Reshaping a nanobody against a helical site on a phage protein

An aspartate ringed by positively charged binder side chains was the most distinctive residue of the site. It lay on a helix of the target, a phage protein whose sequence here may represent a single domain, and the binder was a nanobody of 120 residues. All structures and binding effects described below were inferred by computation, and none was observed experimentally.

Target sequence: MNSNTKQFIYDIQQRKNNYMENGLIAIQHPKKEQSEQVIQNIVEKMDMMISLVTTYMAIESESMKELKELQEEIIHAQAYIQKRKFEETQR

Starting nanobody: QVQLQESGGGSVQAGGSLRLSCVASGSLSNIRNMDWYRQAPGKQRELVAGIFIGDFLLYGDFVKGRFTISRDNAKNTVYLQMDSLKPEDTAVYYCAALKKLSPSIRVHYWGHGTQVTVSS

Predicted starting complex, target first:
Amino acid sequence: MNSNTKQFIYDIQQRKNNYMENGLIAIQHPKKEQSEQVIQNIVEKMDMMISLVTTYMAIESESMKELKELQEEIIHAQAYIQKRKFEETQR
Amino acid sequence: QVQLQESGGGSVQAGGSLRLSCVASGSLSNIRNMDWYRQAPGKQRELVAGIFIGDFLLYGDFVKGRFTISRDNAKNTVYLQMDSLKPEDTAVYYCAALKKLSPSIRVHYWGHGTQVTVSS
Repeated sequence: MNSNTKQFIYDIQQRKNNYMENGLIAIQHPKKEQSEQVIQNIVEKMDMMISLVTTYMAIESESMKELKELQEEIIHAQAYIQKRKFEETQR
Repeated sequence: QVQLQESGGGSVQAGGSLRLSCVASGSLSNIRNMDWYRQAPGKQRELVAGIFIGDFLLYGDFVKGRFTISRDNAKNTVYLQMDSLKPEDTAVYYCAALKKLSPSIRVHYWGHGTQVTVSS
């Protein structure tokens, strides 16, 4: 795996982790209206990151496994945030 | 279900400019980004530029400010303005669109490509 691909994967992983952390904090925020907008923005940013990884996969054959794993991590993180938001609205 | 038609390719001397166009038609809902790729003989395909929802832009490192991607949503058209062209920019340039079919499935649609030739 070349250094540009390693840097791309690292950068996307850092963004994913930051959005996950911010999402979990927002879910516990006492003002639900504000947290809903923050969560929606995070979901949209994760959707963009999934599309960025998919776009990168179109030019990368050597690291396809790692890029697919990264894509799946972001999809699962997005789904987890949406699940946690739904669970908190039922409390 | 997405059709892409490139145009604007041709021959130009080094230092010259070209503007590529890509018109999209068909089922255009849920397109997340439209991109330009290029492939020279004997080389791997590489990303030139991409334009995403919310006008987020991405450029390949080799572009170094020489190319600009833009779009006209009224015409379903994406452009690539190529300035300061070099012989190493000689390639077939492809338009692509990424369509989201579900939260976990995205599919690329490709144009047929347009030749760009830059002579020294």

Residues are numbered sequentially along each chain, without an antibody numbering scheme. In the starting model that aspartate, Asp47, formed salt bridges with the binder's Arg32, Lys100 and Arg106. The binder's CDR2 covered target Met48 and Leu52, its CDR3 and CDR1 met Thr54 and Thr55 respectively, and its framework lay against Ala58 and Ile59.

His108Tyr, in the binder's CDR3, sent predicted binding far below that of the starting design. The histidine had rested against target Thr54, whereas the variant could not be placed on the target with confidence. The larger ring may have lacked room beside the helix.

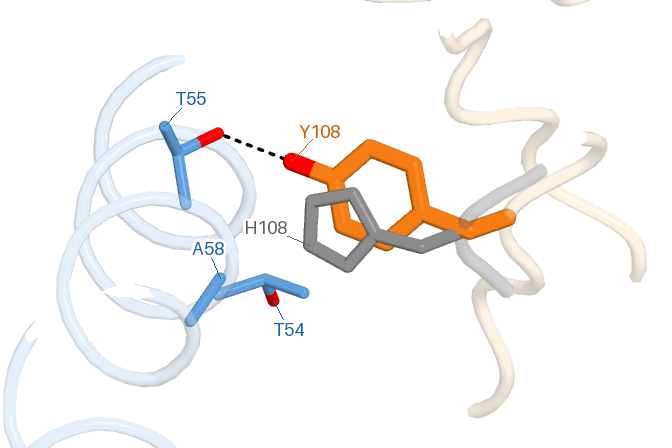
His108Tyr near target Thr54, Thr55 and Ala58, with the old side chain in gray, the new one in orange and target residues in blue. Here and below, any dashes link polar atoms that lie close in one sampled model; the discussion ignores those that don't recur across predictions.

The Phe56His variant, altered in CDR2, was set against the starting design, and its computed binding was superior. Phenylalanine had touched target Met48 and Leu52, while histidine kept only Met48, which the binder's Phe52 now also reached. A smaller, more polar ring may have let its neighbour settle against the methionine, although binder Arg106 lost its packing with target Thr54. The substitution was carried forward.

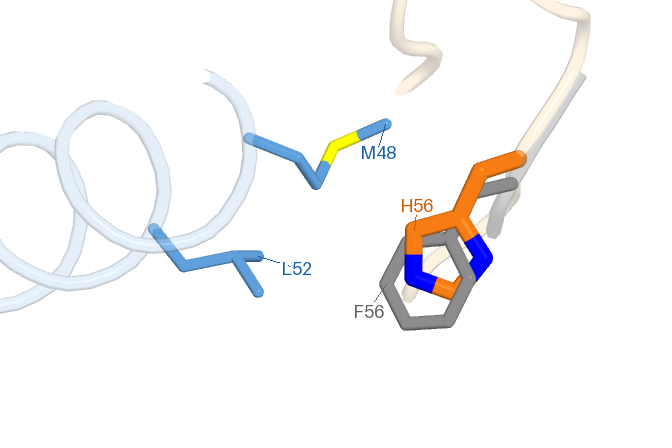
Phe56His beside target Met48 and Leu52.

The Ser104Trp form of the binder was predicted to grip about as tightly as the best design so far. This CDR3 serine had touched target Ile75, and tryptophan extended the contact to His76. The added surface evidently brought little benefit, and serine stayed.

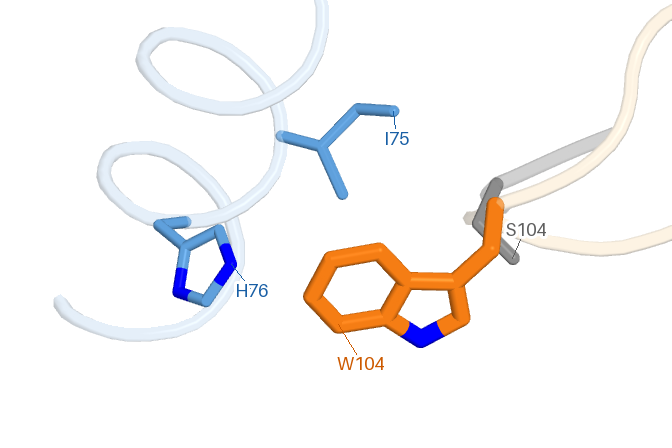
Ser104Trp with target Ile75 and His76.

Asn33Gln, in CDR1, lowered predicted binding relative to the best design so far. Glutamine preserved the hydrogen bond to target Thr55, but binder Leu47 parted from target Ile59, and binder Phe52 from target Ser51. Keeping the bond with a longer side chain may have displaced the surrounding packing.

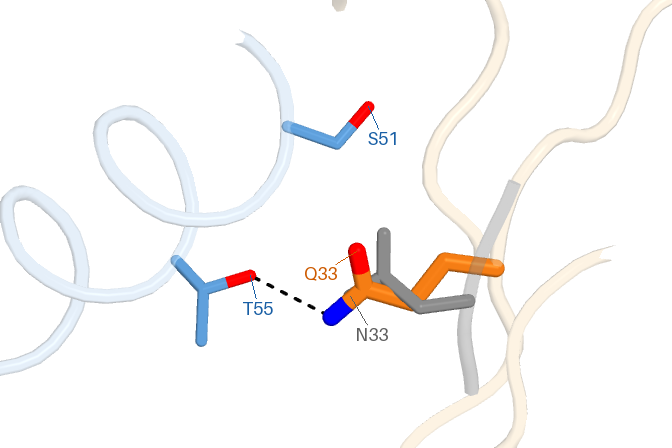
Asn33Gln near target Ser51 and Thr55.

When the Phe52Met variant was compared with the best design so far, its modelled binding was indistinguishable. Methionine covered the same target residues as the CDR2 ring, namely Met48, Ser51 and Leu52. Binder Leu58 gained contact with target Leu52, while binder Leu47 lost target Ile59. A flexible nonpolar chain thus seemed an adequate stand-in, but phenylalanine was retained.

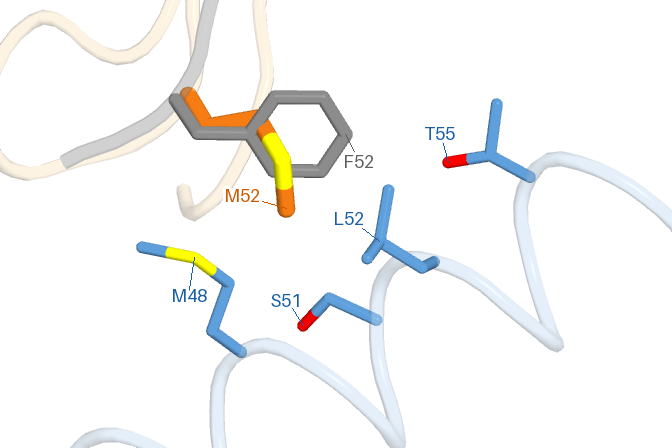
Phe52Met against target Met48, Ser51, Leu52 and Thr55.

The Phe52His form was expected to hold the target far less tightly than the best design so far. The packing against target Met48, Ser51 and Leu52 gave way to a complex with no reliable arrangement. Since methionine had been tolerated, the polarity of histidine was a plausible cause on this largely hydrophobic patch.

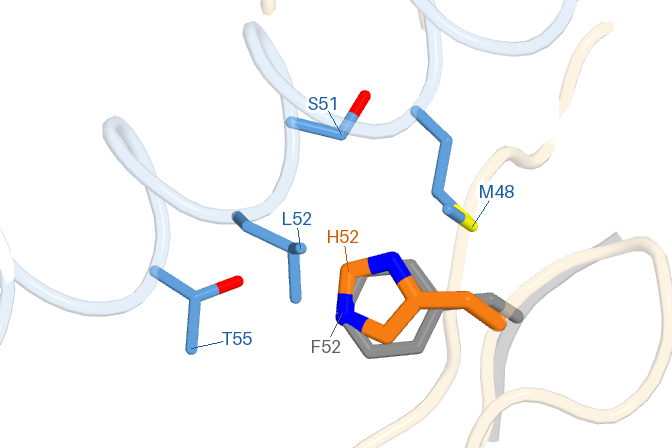
Phe52His with target Met48, Ser51, Leu52 and Thr55.

With Asn33Asp on the binder, predicted binding fell sharply against the best design so far. Asparagine had hydrogen-bonded to target Thr55, and no dependable binding geometry emerged for its replacement. Aspartate is almost the same size but exchanges a hydrogen-bond donor for a negative charge. Taken with the glutamine result, this suggested that both length and a neutral amide mattered.

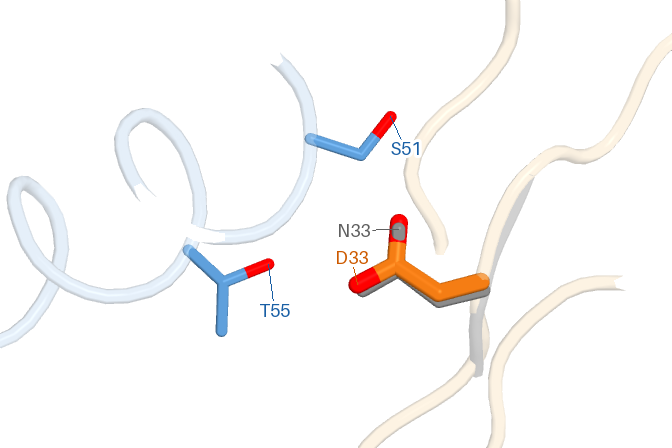
Asn33Asp laid onto the earlier design's pose, near target Ser51 and Thr55.

Set against the best design so far, the Phe52Tyr variant was far inferior in computed binding. Tyrosine still touched target Ser51 but lost Met48 and Leu52. Its hydroxyl would be costly to bury against those nonpolar side chains and may have pushed the ring away, an interpretation consistent with both histidine and methionine at this position.

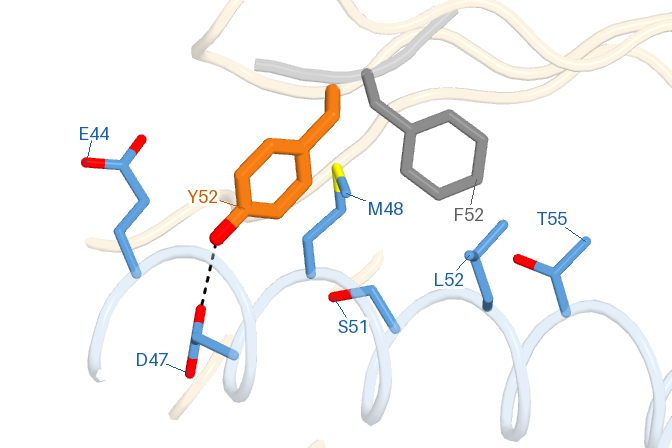
Phe52Tyr among target Glu44, Asp47, Met48, Ser51, Leu52 and Thr55.

The Asp35Glu form, changed in CDR1, was predicted to grip more tightly than the best design so far. Aspartate had only grazed target Thr55, whereas glutamate lay against it and formed a hydrogen bond. An extra methylene apparently brought the same charged group within reach of the threonine hydroxyl. Binder Leu47 lost contact with target Ile59, as did binder Phe52 with target Ser51, but Glu35 was kept alongside His56.

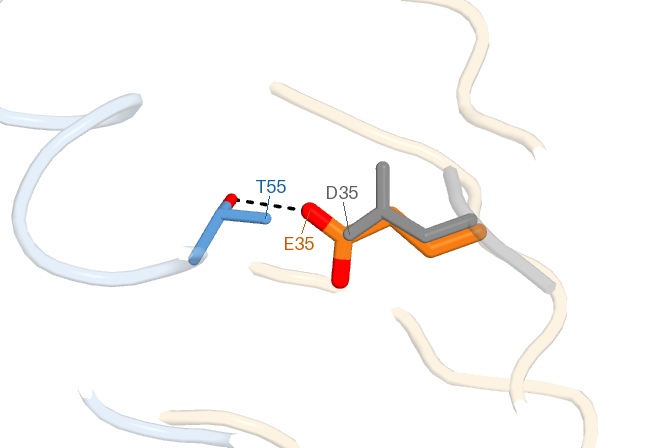
Asp35Glu beside target Thr55.

Arg32Trp, also in CDR1, brought modelled binding down from that of the best design so far. Tryptophan traded the salt bridge with target Asp47 for packing on Asp47, Ile50 and Ser51, and the binder's Asn33 and Phe52 gained contacts nearby. However, binder Lys100 and Arg106 also lost their salt bridges to Asp47, and Ser104 left target Ile75. The bulky ring may therefore have done its harm by disturbing CDR3.

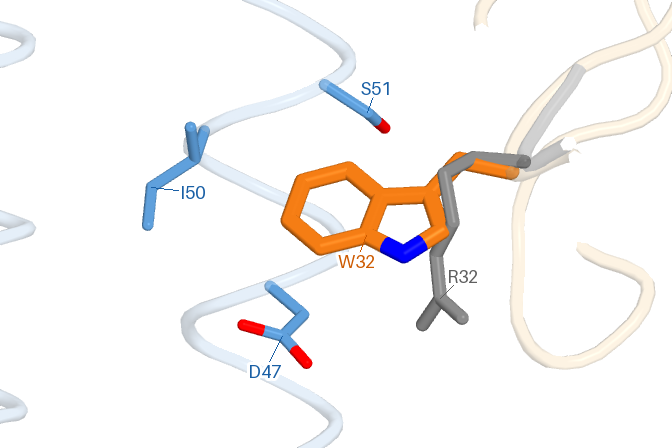
Arg32Trp near target Asp47, Ile50 and Ser51.

The Arg106Trp variant was weighed against the best design so far, and its predicted binding was far superior. This CDR3 arginine had made a salt bridge with target Asp47 and a hydrogen bond to Ser51, besides touching Ile50. Tryptophan gave up the polar bonds and packed across Asp47, Ile50 and Ser51. Binder Arg32 added packing against Asp47, and framework Gln44 gained a hydrogen bond to target Ser61. The broad indole probably suited this helical surface, while the binder's Arg32 and Lys100 still balanced the aspartate's charge. Trp106 was carried forward.

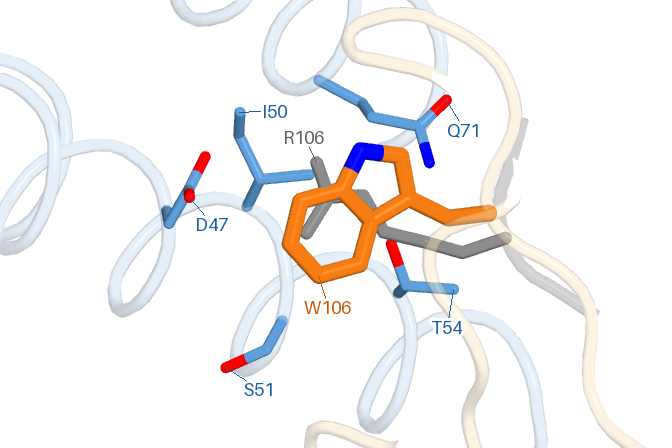
Arg106Trp with target Asp47, Ile50, Ser51, Thr54 and Gln71.

The Leu98Tyr form was computed to grip far more weakly than the best design so far. Leucine, in CDR3, had fitted against target Ser51 and Thr54, and the variant yielded no trustworthy placement. Such small target side chains permit a close approach, which perhaps left no space for a long, rigid ring.

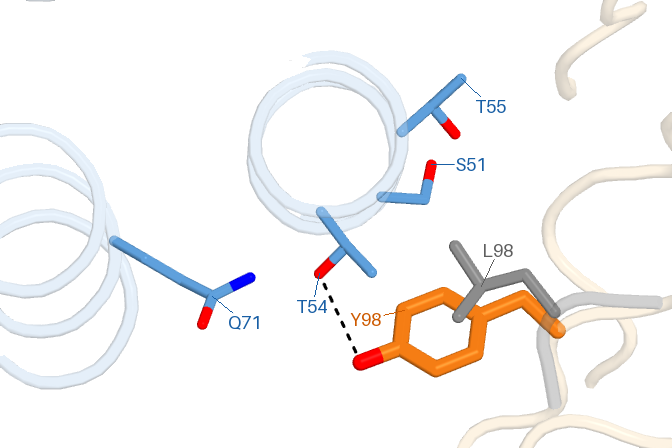
Leu98Tyr near target Ser51, Thr54, Thr55 and Gln71.

Asn33Asp, repeated in a binder now carrying Glu35 and Trp106, put predicted binding far below the best design so far. Once more, a model with a hydrogen bond to target Thr55 was replaced by an uncertain one. The intervening substitutions had apparently made a charge here no easier to accommodate.

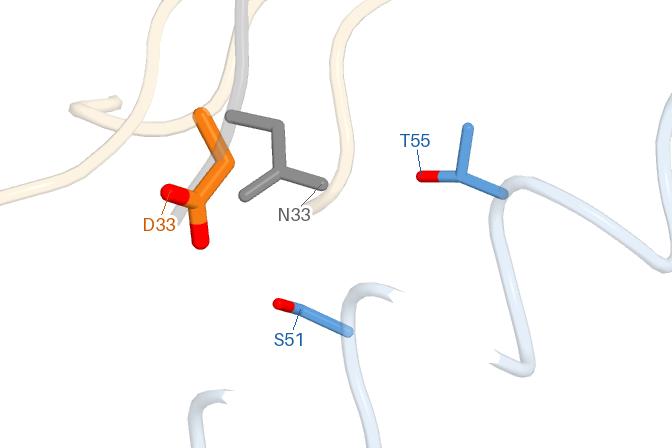
Asn33Asp superimposed on the earlier design's pose, beside target Ser51 and Thr55.

In the next step the Glu35Val variant proved inferior in modelled binding to the best design so far. Valine touched target Thr55 but could not hydrogen-bond to it. Binder Asn33 also lost its bond to Thr55, and binder Arg32 let go of target Asp47. New contacts elsewhere, including binder Tyr37 with target Thr55 and binder His56 with target Leu52, seemingly did not compensate.

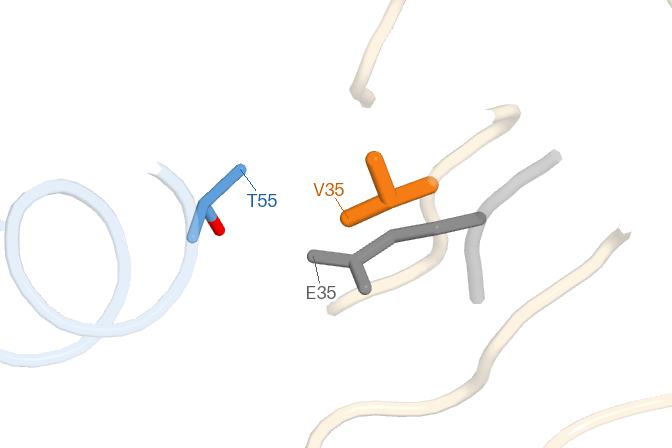
Glu35Val next to target Thr55.

The Ile53Leu form was predicted to hold the target about as tightly as the best design so far. Either isomer at this CDR2 position only brushed target Met48, so the shift in branching probably had little to act on. Isoleucine remained.

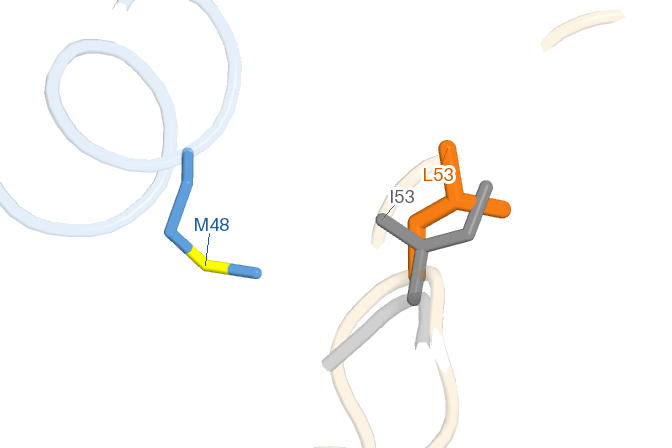
Ile53Leu near target Met48.

Glu35His on the binder cut computed binding steeply relative to the best design so far. Histidine lay against target Thr55 without the hydrogen bond, and binder Gln44 lost its bond to target Ser61. Of the residues tried at position 35, only glutamate bonded to the threonine, which may explain its advantage. The contacts did not show why histidine cost more than valine.

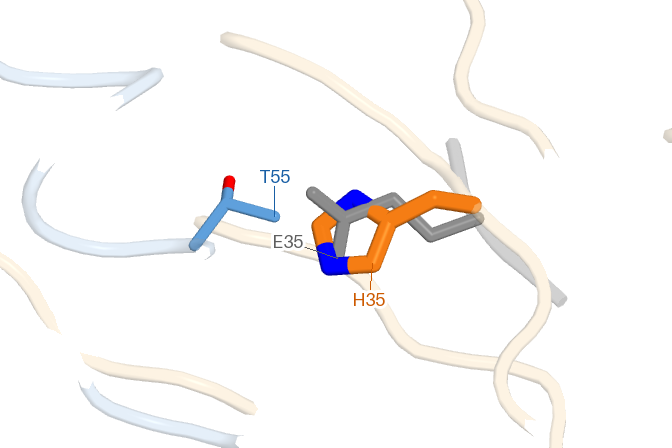
Glu35His beside target Thr55.

Compared with the best design so far, the Arg32Asn variant was essentially indistinguishable in predicted binding. Asparagine gave up the packing and salt bridge with target Asp47 and scarcely reached Ser51, yet the binder's other contacts held. That bridge thus appeared dispensable in this background, supporting the idea that tryptophan had earlier done harm through its effect on neighbours. Arginine was retained.

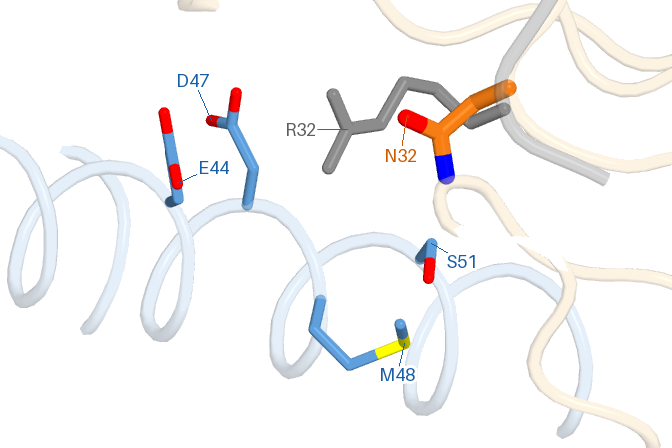
Arg32Asn among target Glu44, Asp47, Met48 and Ser51.

The Lys100Leu form was expected to grip far less tightly than the best design so far. The CDR3 lysine had lain against target Asp47 and paired with its charge, while leucine found no lasting contact, and the bond from binder Gln44 to target Ser61 disappeared. Lys100 therefore seemed a more important partner for the aspartate than Arg32, although their contacts looked alike.

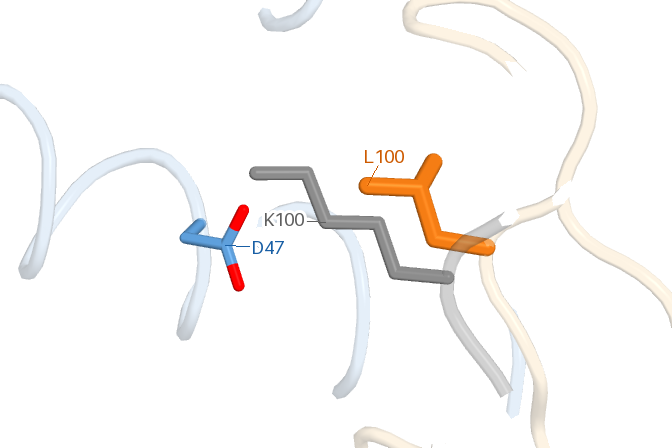
Lys100Leu beside target Asp47.

The best design overall combined Asp35Glu, Phe56His and Arg106Trp. Its interface was modelled with confidence, and its predicted binding was far better than that of the starting nanobody.

Final nanobody: QVQLQESGGGSVQAGGSLRLSCVASGSLSNIRNMEWYRQAPGKQRELVAGIFIGDHLLYGDFVKGRFTISRDNAKNTVYLQMDSLKPEDTAVYYCAALKKLSPSIWVHYWGHGTQVTVSS

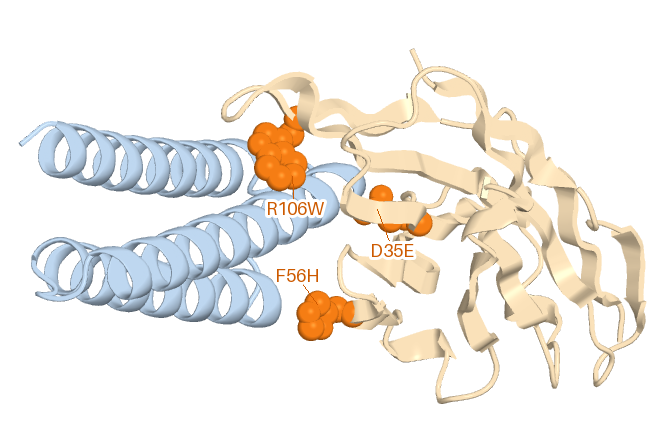
The whole final complex, with the target in pale blue, the binder in pale orange and the side chains that differ from the start as orange spheres.

Taken together, the predictions favored a binder that followed the target helix from Asp47 to Ile59. Around target Asp47 they favored a positive charge at binder position 100 and a broad aromatic side chain at 106, while position 32 accepted arginine or asparagine. At target Thr55 they preferred hydrogen-bonding partners of particular lengths, asparagine at binder position 33 and glutamate at 35. Over target Met48 and Leu52 they called for a nonpolar residue at binder position 52, either phenylalanine or methionine, with histidine preferred to phenylalanine at 56. The binder's Leu98 and His108 covered target Thr54, and its framework contacts with target Ala58 and Ile59 were present at the end but never tested directly. The changes predicted to be worth avoiding in the binder were tyrosine at 98 or 108, tryptophan at 32, a polar ring at 52, a longer or acidic residue at 33, and substitutions that removed the hydrogen bond of Glu35 or the salt bridge of Lys100.